# Side-chain replacements in a minibinder against a Ligilactobacillus helix-turn-helix protein

The target is a helix-turn-helix type 11 domain-containing protein from Ligilactobacillus, or possibly one domain of it.

Target sequence: MKAIELTHSEDKVLSVIRATTEPIRSKEIAELTNLSVRQVFKAIENLRHKGIPVVASRNGTTGVKIAKTEEEKEKCIRTLTNQSAKILETSTRLKNADLETWKKRVKVM

Starting minibinder, 88 residues: HPPLSKSGKKVLKALDKLEALVKKQAGDDKEAINKLIIVRLFGLSVIEENDFGPDGIANLVKLAESIFPGPNPDLDAILDEFIDAMPD

Predicted complex (target, then binder):
């Protein structure tokens, strides 16, 4: 079984997330690690890519934690799958967009 | 049509700034315009679904980052506005 190799930033971010049992906000992770919020987002994406189960909190707060159960892990998988589907749908709608007429079709009300 | 949340207003305002930036810096560049359309449609989806948590906003930032290769302070300011839209 191969060890998971982390960059310095990824190690810092993971260490902060692991230090709490409660979800921690991305802005707080950034402060504790001396990273920007964008760097924290990228670190979390990379941690997930490497198989580390970082999940958003269950009840819609902006915090993240390590999944403790298979159910929490499955929720993370569904969330990522749903986001991928939304991006694909957005690309499909762009494919069908009409560059010459879209402005006339937009209504505020 | 539900009223816009505080986070939704911030995202919409930042999306409007992004449109203005693309018009100013990229003009008629087809690739930048296509990416802007993707970012706008995804951002409206974030607003509609009230998806202002770390995953929704992180994806919006990632898509918007791709519009301009290289350092761009004007874009960076807009990305920070997306981030500021996250609830505390």
């Amino acid at each position: 079984m191969k060890a998971i190799e982390l960059t310095h930033s990824e190690d810092k971010v993971l260490s902060v997330i692991r230090a709490t049992t409660e979800p921690i906000r991305s802005k707080e992770i950034a402060e504790l690690t001396n990273l920007s919020v964008r760097q924290v987002f990228k670190a979390i994406e990379n941690l997930r890519h490497k198989g580390i189960p970082v999940v958003a909190s269950r009840n819609g707060t902006t915090g993240v934690k390590i999944a403790k159960t298979e159910e929490e892990k499955e929720k993370c998988i569904r969330t990522l799958t749903n986001q991928s589907a939304k991006i694909l749908e957005t690309s499909t709608r762009l494919k069908n967009a009409d560059l010459e007429t879209w402005k006339k079709r937009v209504k505020v009300m | 049509h539900p009223p816009l949340s505080k986070s939704g207003k911030k995202v919409l305002k930042a999306l409007d700034k992004l449109e203005a930036l693309v018009k100013k810096q990229a003009g008629d560049d087809k690739e930048a315009i296509n990416k802007l359309i993707i970012v706008r449609l995804f951002g409206l989806s974030v607003i509609e679904e009230n998806d202002f948590g770390p995953d929704g906003i992180a994806n919006l930032v990632k898509l918007a980052e791709s519009i301009f290769p290289g350092p761009n302070p004007d874009l960076d300011a807009i990305l920070d506005e997306f981030i500021d839209a996250m609830p505390d």

The site is mostly helical. One target stretch presents V37, R38, F41, E45 and R48, another presents Q83, K86, I87, T90 and L94, and target R25, S26 and K27 lie near the binder's C-terminal tail.

All structures and binding outcomes here are computed, not measured. Each step modifies the working design, meaning the best so far. Below, residues belong to the binder unless marked as the target's.

## Step 1: N59->Q

Carrying N59->Q, the binder is predicted to be stronger than the starting design. In helix 3, N59 hydrogen-bonds to target Q83. Glutamine, one methylene longer, rests against both target Q83 and I87, while D55 gains a backbone hydrogen bond with target Q83. The extra reach probably improves the fit, and Q59 is kept.

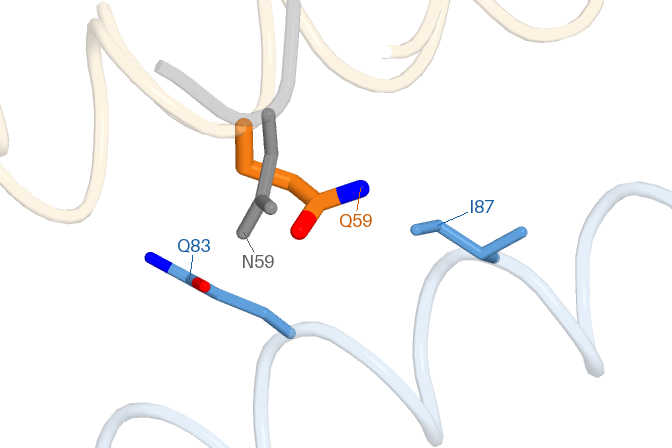
N59->Q beside target Q83 and I87, with the old side chain gray, the new one orange and target residues blue. In every panel, a dashed line is a polar contact in that particular model; the discussion ignores those that don't recur across predictions.

## Step 2: V39->A/D51->Q

Once V39->A/D51->Q is in place, the binder is expected to hold the target more tightly. Position 39, in helix 2, has no lasting target contact either way. Loop position 51 trades a glancing touch on target Q83 for one on target T79. These contacts do not explain the gain, and neither replacement can be credited alone. Both are kept.

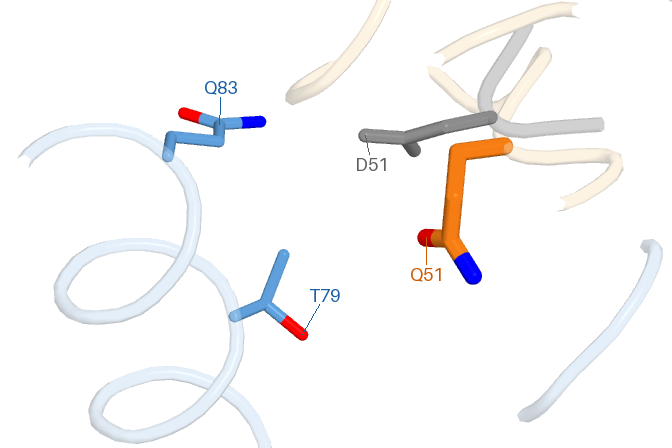
D51->Q beside target T79 and Q83.

## Step 3: D88->G

Introduced into the working design, D88->G produces no net change in predicted binding. The terminal aspartate only grazes target R25, and glycine makes a backbone hydrogen bond there. The acidic side chain seems dispensable, but without a gain, D88 stays.

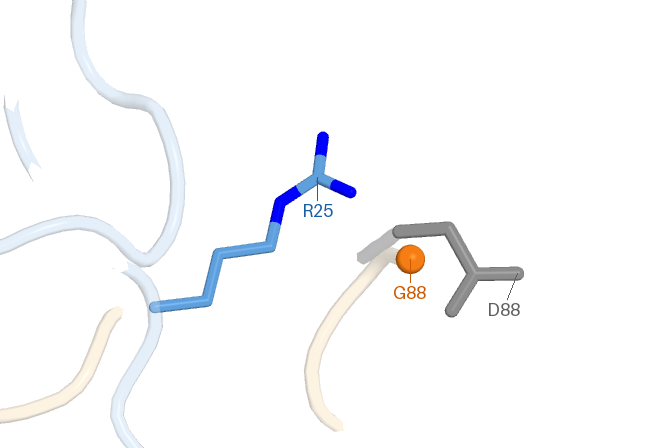
D88->G beside target R25.

## Step 4: D88->E

D88->E on the binder leaves computed binding flat against the working design. Glutamate preserves the charge and also replaces the faint touch on target R25 with a backbone hydrogen bond. That bond apparently adds little, and D88 remains.

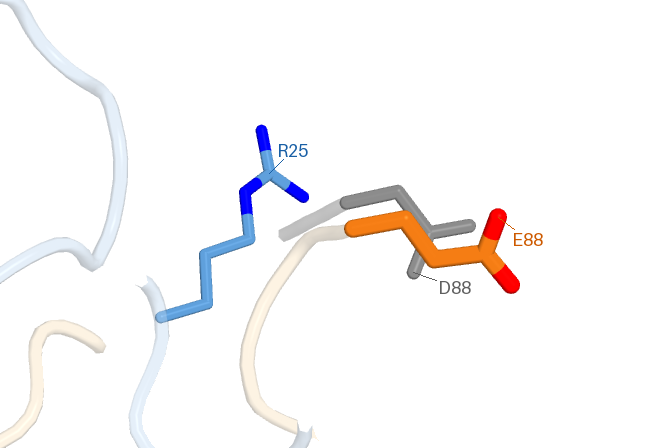
D88->E beside target R25.

## Step 5: E49->Y

For E49->Y, the predicted binding outlook is strongly negative. E49, in helix 2, forms a salt bridge with target K86. Tyrosine lies against that lysine but cannot pair with its charge, and Q59 loses its packing against target Q83. The missing bridge is a likely cause, and E49 stays.

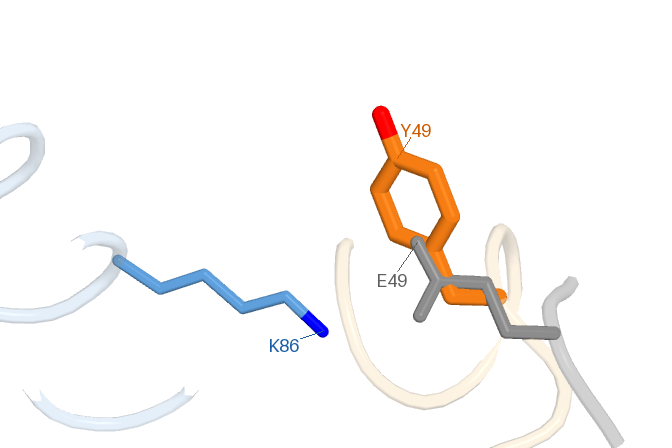
E49->Y beside target K86.

## Step 6: E65->G

Versus the working design, the E65->G variant is predicted to be the weaker binder. From helix 3, E65 lies along target R38 and forms a salt bridge with it. Glycine gives up both interactions and may also loosen the helix. E65 is retained.

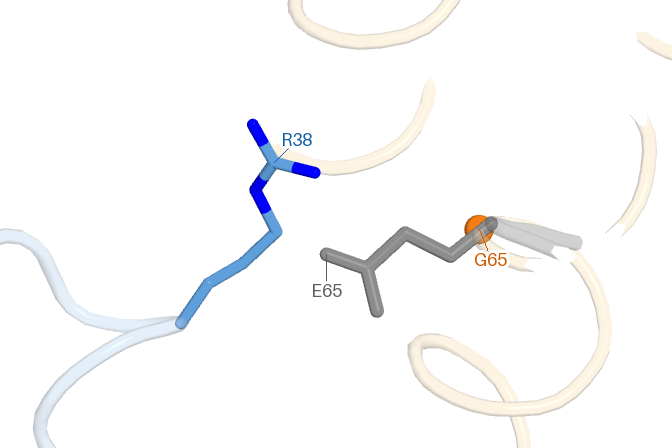
E65->G beside target R38.

## Step 7: K62->R

Carrying K62->R, the binder is expected to be weaker than the working design. Arginine preserves this helix 3 salt bridge to target E45 and adds packing, but D55 loses its hydrogen bond to target Q83 and Q59 its packing there. The bulkier group may shift the helix. K62 stays.

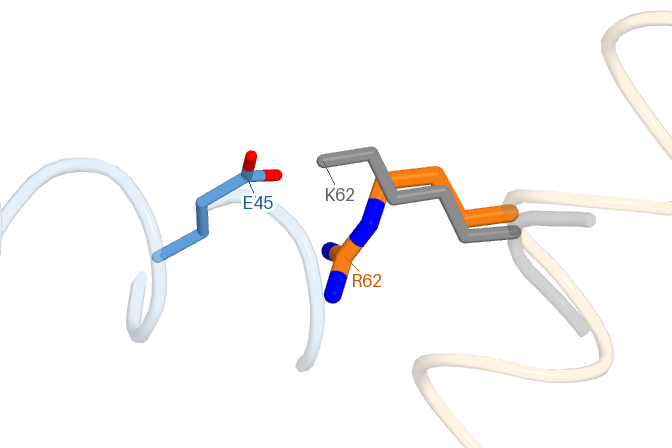
K62->R beside target E45.

## Step 8: E65->R

Once E65->R is made, the modelled binder holds the target more loosely. A positive charge now sits near target R38, where a salt bridge was. D76 gains packing and D80 a salt bridge with that arginine, and P87 gains a backbone hydrogen bond to target R25, but these apparently fail to compensate. E65 remains.

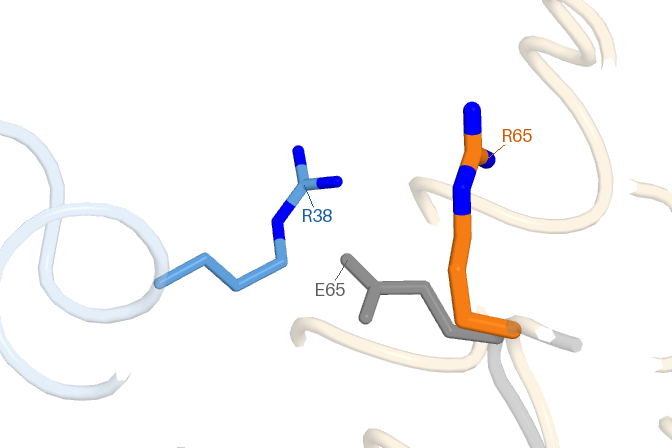
E65->R beside target R38.

## Step 9: D88->A

Introduced into the working design, D88->A leaves predicted binding about the same. Like glycine and glutamate, alanine makes a backbone hydrogen bond to target R25, which aspartate merely brushes. Side-chain identity seems to matter little here, and D88 stays.

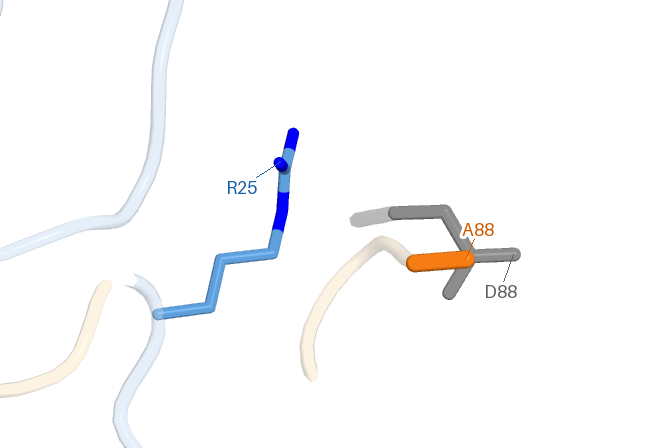
D88->A beside target R25.

## Step 10: A58->P/E65->Y

A58->P/E65->Y on the binder sends predicted binding far down. No reliable bound structure emerges, so the new contacts are unknown. Proline may distort helix 3 where A58 meets target F41, while tyrosine removes the charge facing target R38. Either could be responsible, and neither is kept.

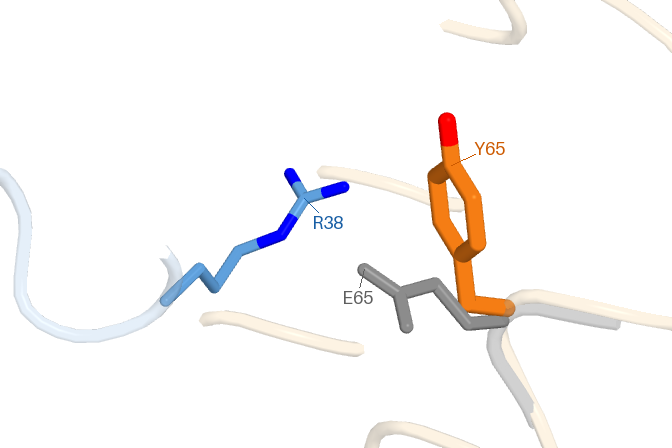
E65->Y beside target R38.

## Step 11: N34->F/I38->L

For N34->F/I38->L, the computed binding outlook is negative. In helix 2, phenylalanine meets target L94 as asparagine does, but leucine retains only target T90, whereas I38 also reaches target L94. Packing of S45 against target K86 and Q59 against target Q83 disappears too, suggesting a poorer overall fit. The pair is dropped.

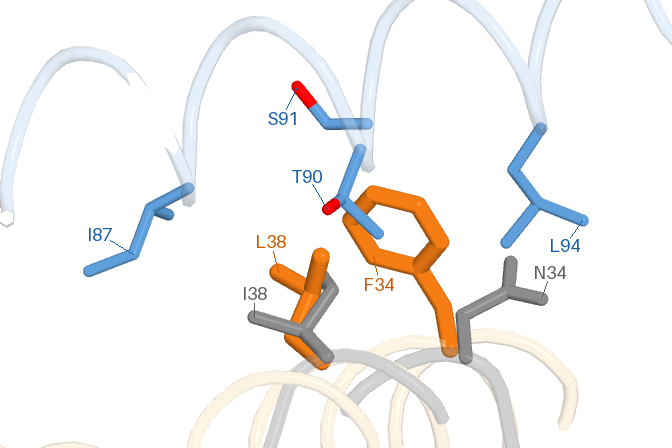
N34->F/I38->L beside target I87, T90, S91 and L94.

## Step 12: M86->Y/D88->E

Versus the working design, M86->Y/D88->E is expected to give the weaker binder. In the tail, M86 rests on target F41. Tyrosine instead lies against target S26 and K27, with backbone-mediated hydrogen bonds to both. E88 adds a backbone hydrogen bond to target R25 and a salt bridge to target K27.

Meanwhile, S45 and Q59 lose their packing against target K86 and Q83, respectively. The new polar contacts seem not to repay the lost packing, and neither replacement is kept.

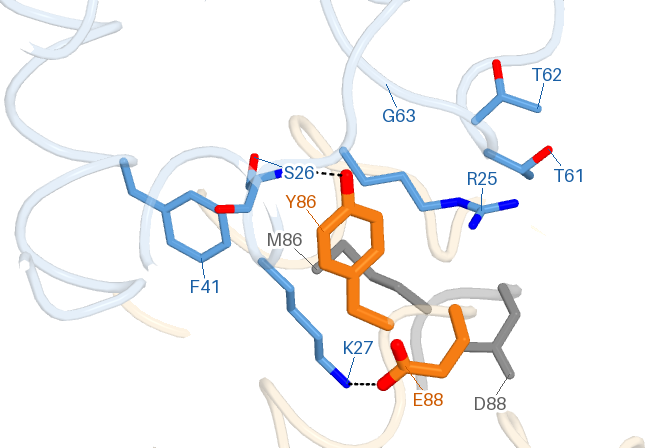
M86->Y/D88->E among target residues including R25, S26, K27 and F41.

## Step 13: L41->A

Carrying L41->A, the binder is predicted to be stronger than the working design. Leucine only skims target T90, whereas the smaller alanine settles against it. Removing bulk may let helix 2 sit more snugly on the target helix. A41 joins the working design.

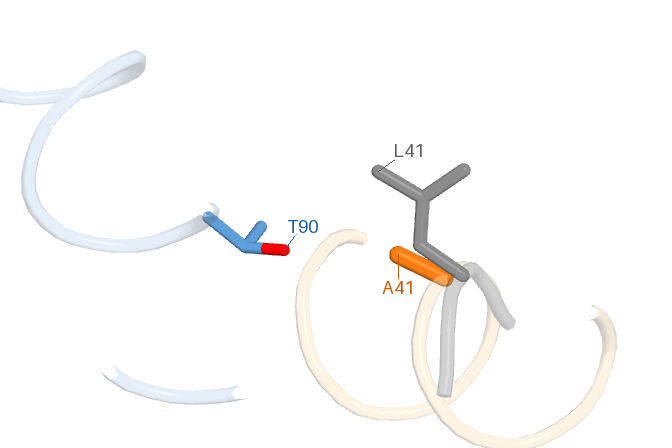
L41->A beside target T90.

## Step 14: N34->F/I37->T

Once N34->F/I37->T is in place, predicted binding is looser. Position 34 still meets target L94, but threonine only brushes target T90 and L94, giving up isoleucine's close fit against the latter. I38 also loses target L94. Thinner hydrophobic cover is a plausible cause, though the replacements are not tested separately. Both are dropped.

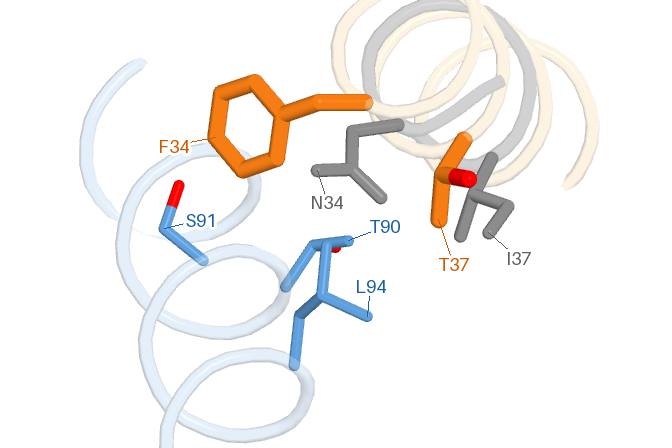
N34->F/I37->T beside target T90, S91 and L94.

## Step 15: E49->D/P87->H

Introduced together, E49->D/P87->H produces no net change in computed binding. Aspartate preserves the salt bridge to target K86, suggesting that charge matters more than length. In the tail, histidine grazes target T61 and T62 where proline has no stable contact, and D88 gains contacts with target R25 and S26. The working design is unchanged.

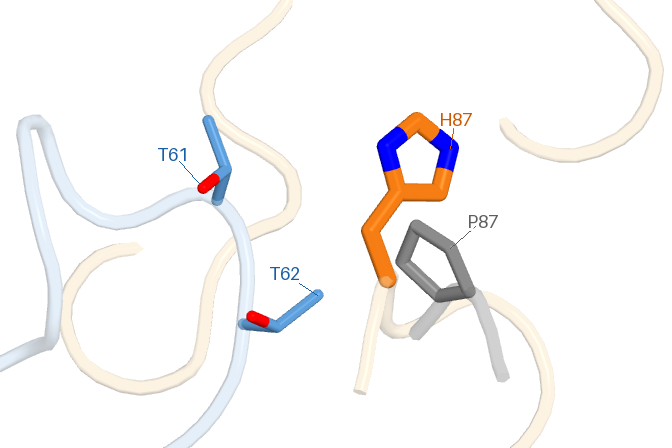
P87->H beside target T61 and T62.

## Step 16: D84->E

D84->E on the binder leaves predicted binding level. The longer acid in helix 4 turns a marginal contact with target K27 into a salt bridge. The cost of ordering and desolvating flexible side chains may cancel the attraction. D84 stays.

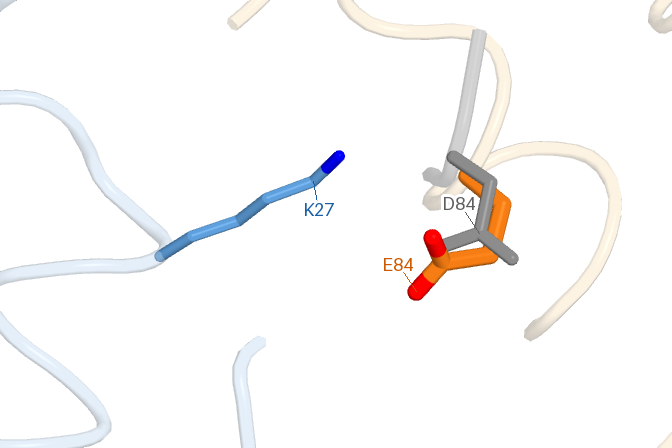
D84->E beside target K27.

## Step 17: I37->S/Q59->Y

For I37->S/Q59->Y, the modelled binding outlook is sharply negative. Serine loses isoleucine's packing against target L94 and scarcely reaches target T90. Tyrosine keeps target I87 but not target Q83, and L63 loses its contact with target I87. Helices 2 and 3 both shed packing, so either replacement may contribute. Neither is kept.

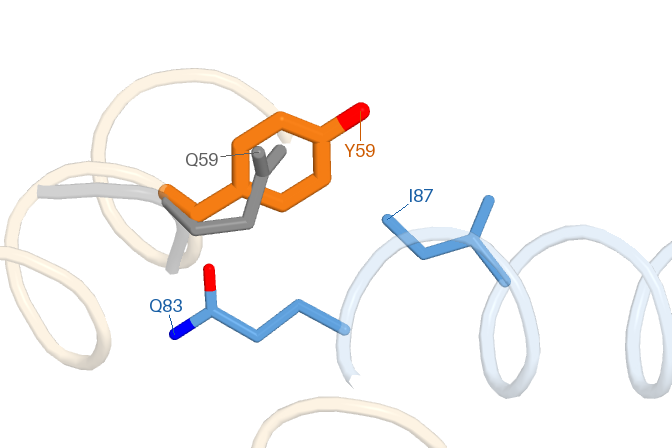
Q59->Y beside target Q83 and I87.

## Step 18: A58->L/I83->L

Versus the working design, the A58->L/I83->L variant is predicted to be much the weaker binder. A58 sits against target F41, and I83, in helix 4, against target V37, R38 and F41. The variant cannot be placed reliably on the target, so crowding around that phenylalanine is only a guess. The pair is dropped.

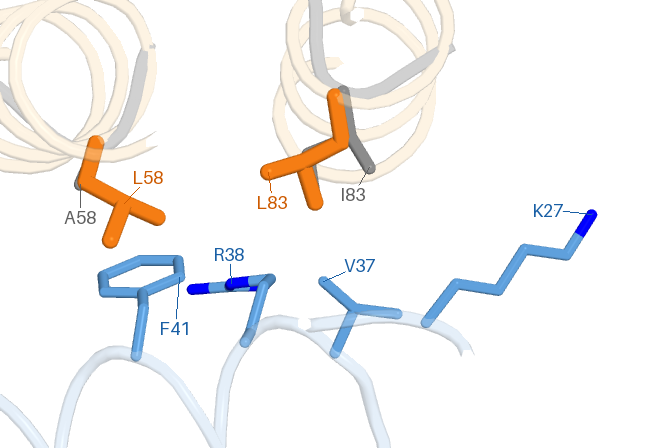
A58->L/I83->L beside target K27, V37, R38 and F41.

## The design with V39->A/L41->A/D51->Q/N59->Q

The best design combines steps 1, 2 and 13. It is predicted to bind far better than the start, with a confidently modelled interface.

Final sequence: HPPLSKSGKKVLKALDKLEALVKKQAGDDKEAINKLIIARAFGLSVIEENQFGPDGIAQLVKLAESIFPGPNPDLDAILDEFIDAMPD

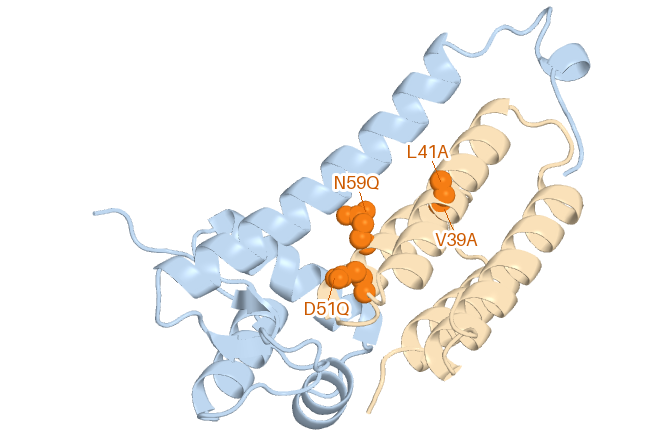
The final complex, with the target pale blue, the binder pale orange and side chains that differ from the start as orange spheres.

## What this target wants from a binder

The predictions favor complementary charges: an acid at 49 for target K86, glutamate at 65 for target R38, and lysine over arginine at 62 for target E45. D55 and D76 also form salt bridges, with target R48 and R38 respectively, but are never varied.

For packing, they favor glutamine at 59 against target Q83 and I87, and a small alanine at 41 against target T90. Paired replacements suggest, less firmly, keeping I37 and I38 over target L94, and A58, I83 and M86 around target F41.

They argue against removing or reversing the charge at 65, losing the acid at 49 and, tentatively, placing small polar residues at 37 or proline or bulk at 58. Extra polar contacts from positions 84 and 88 bring no predicted gain in binding.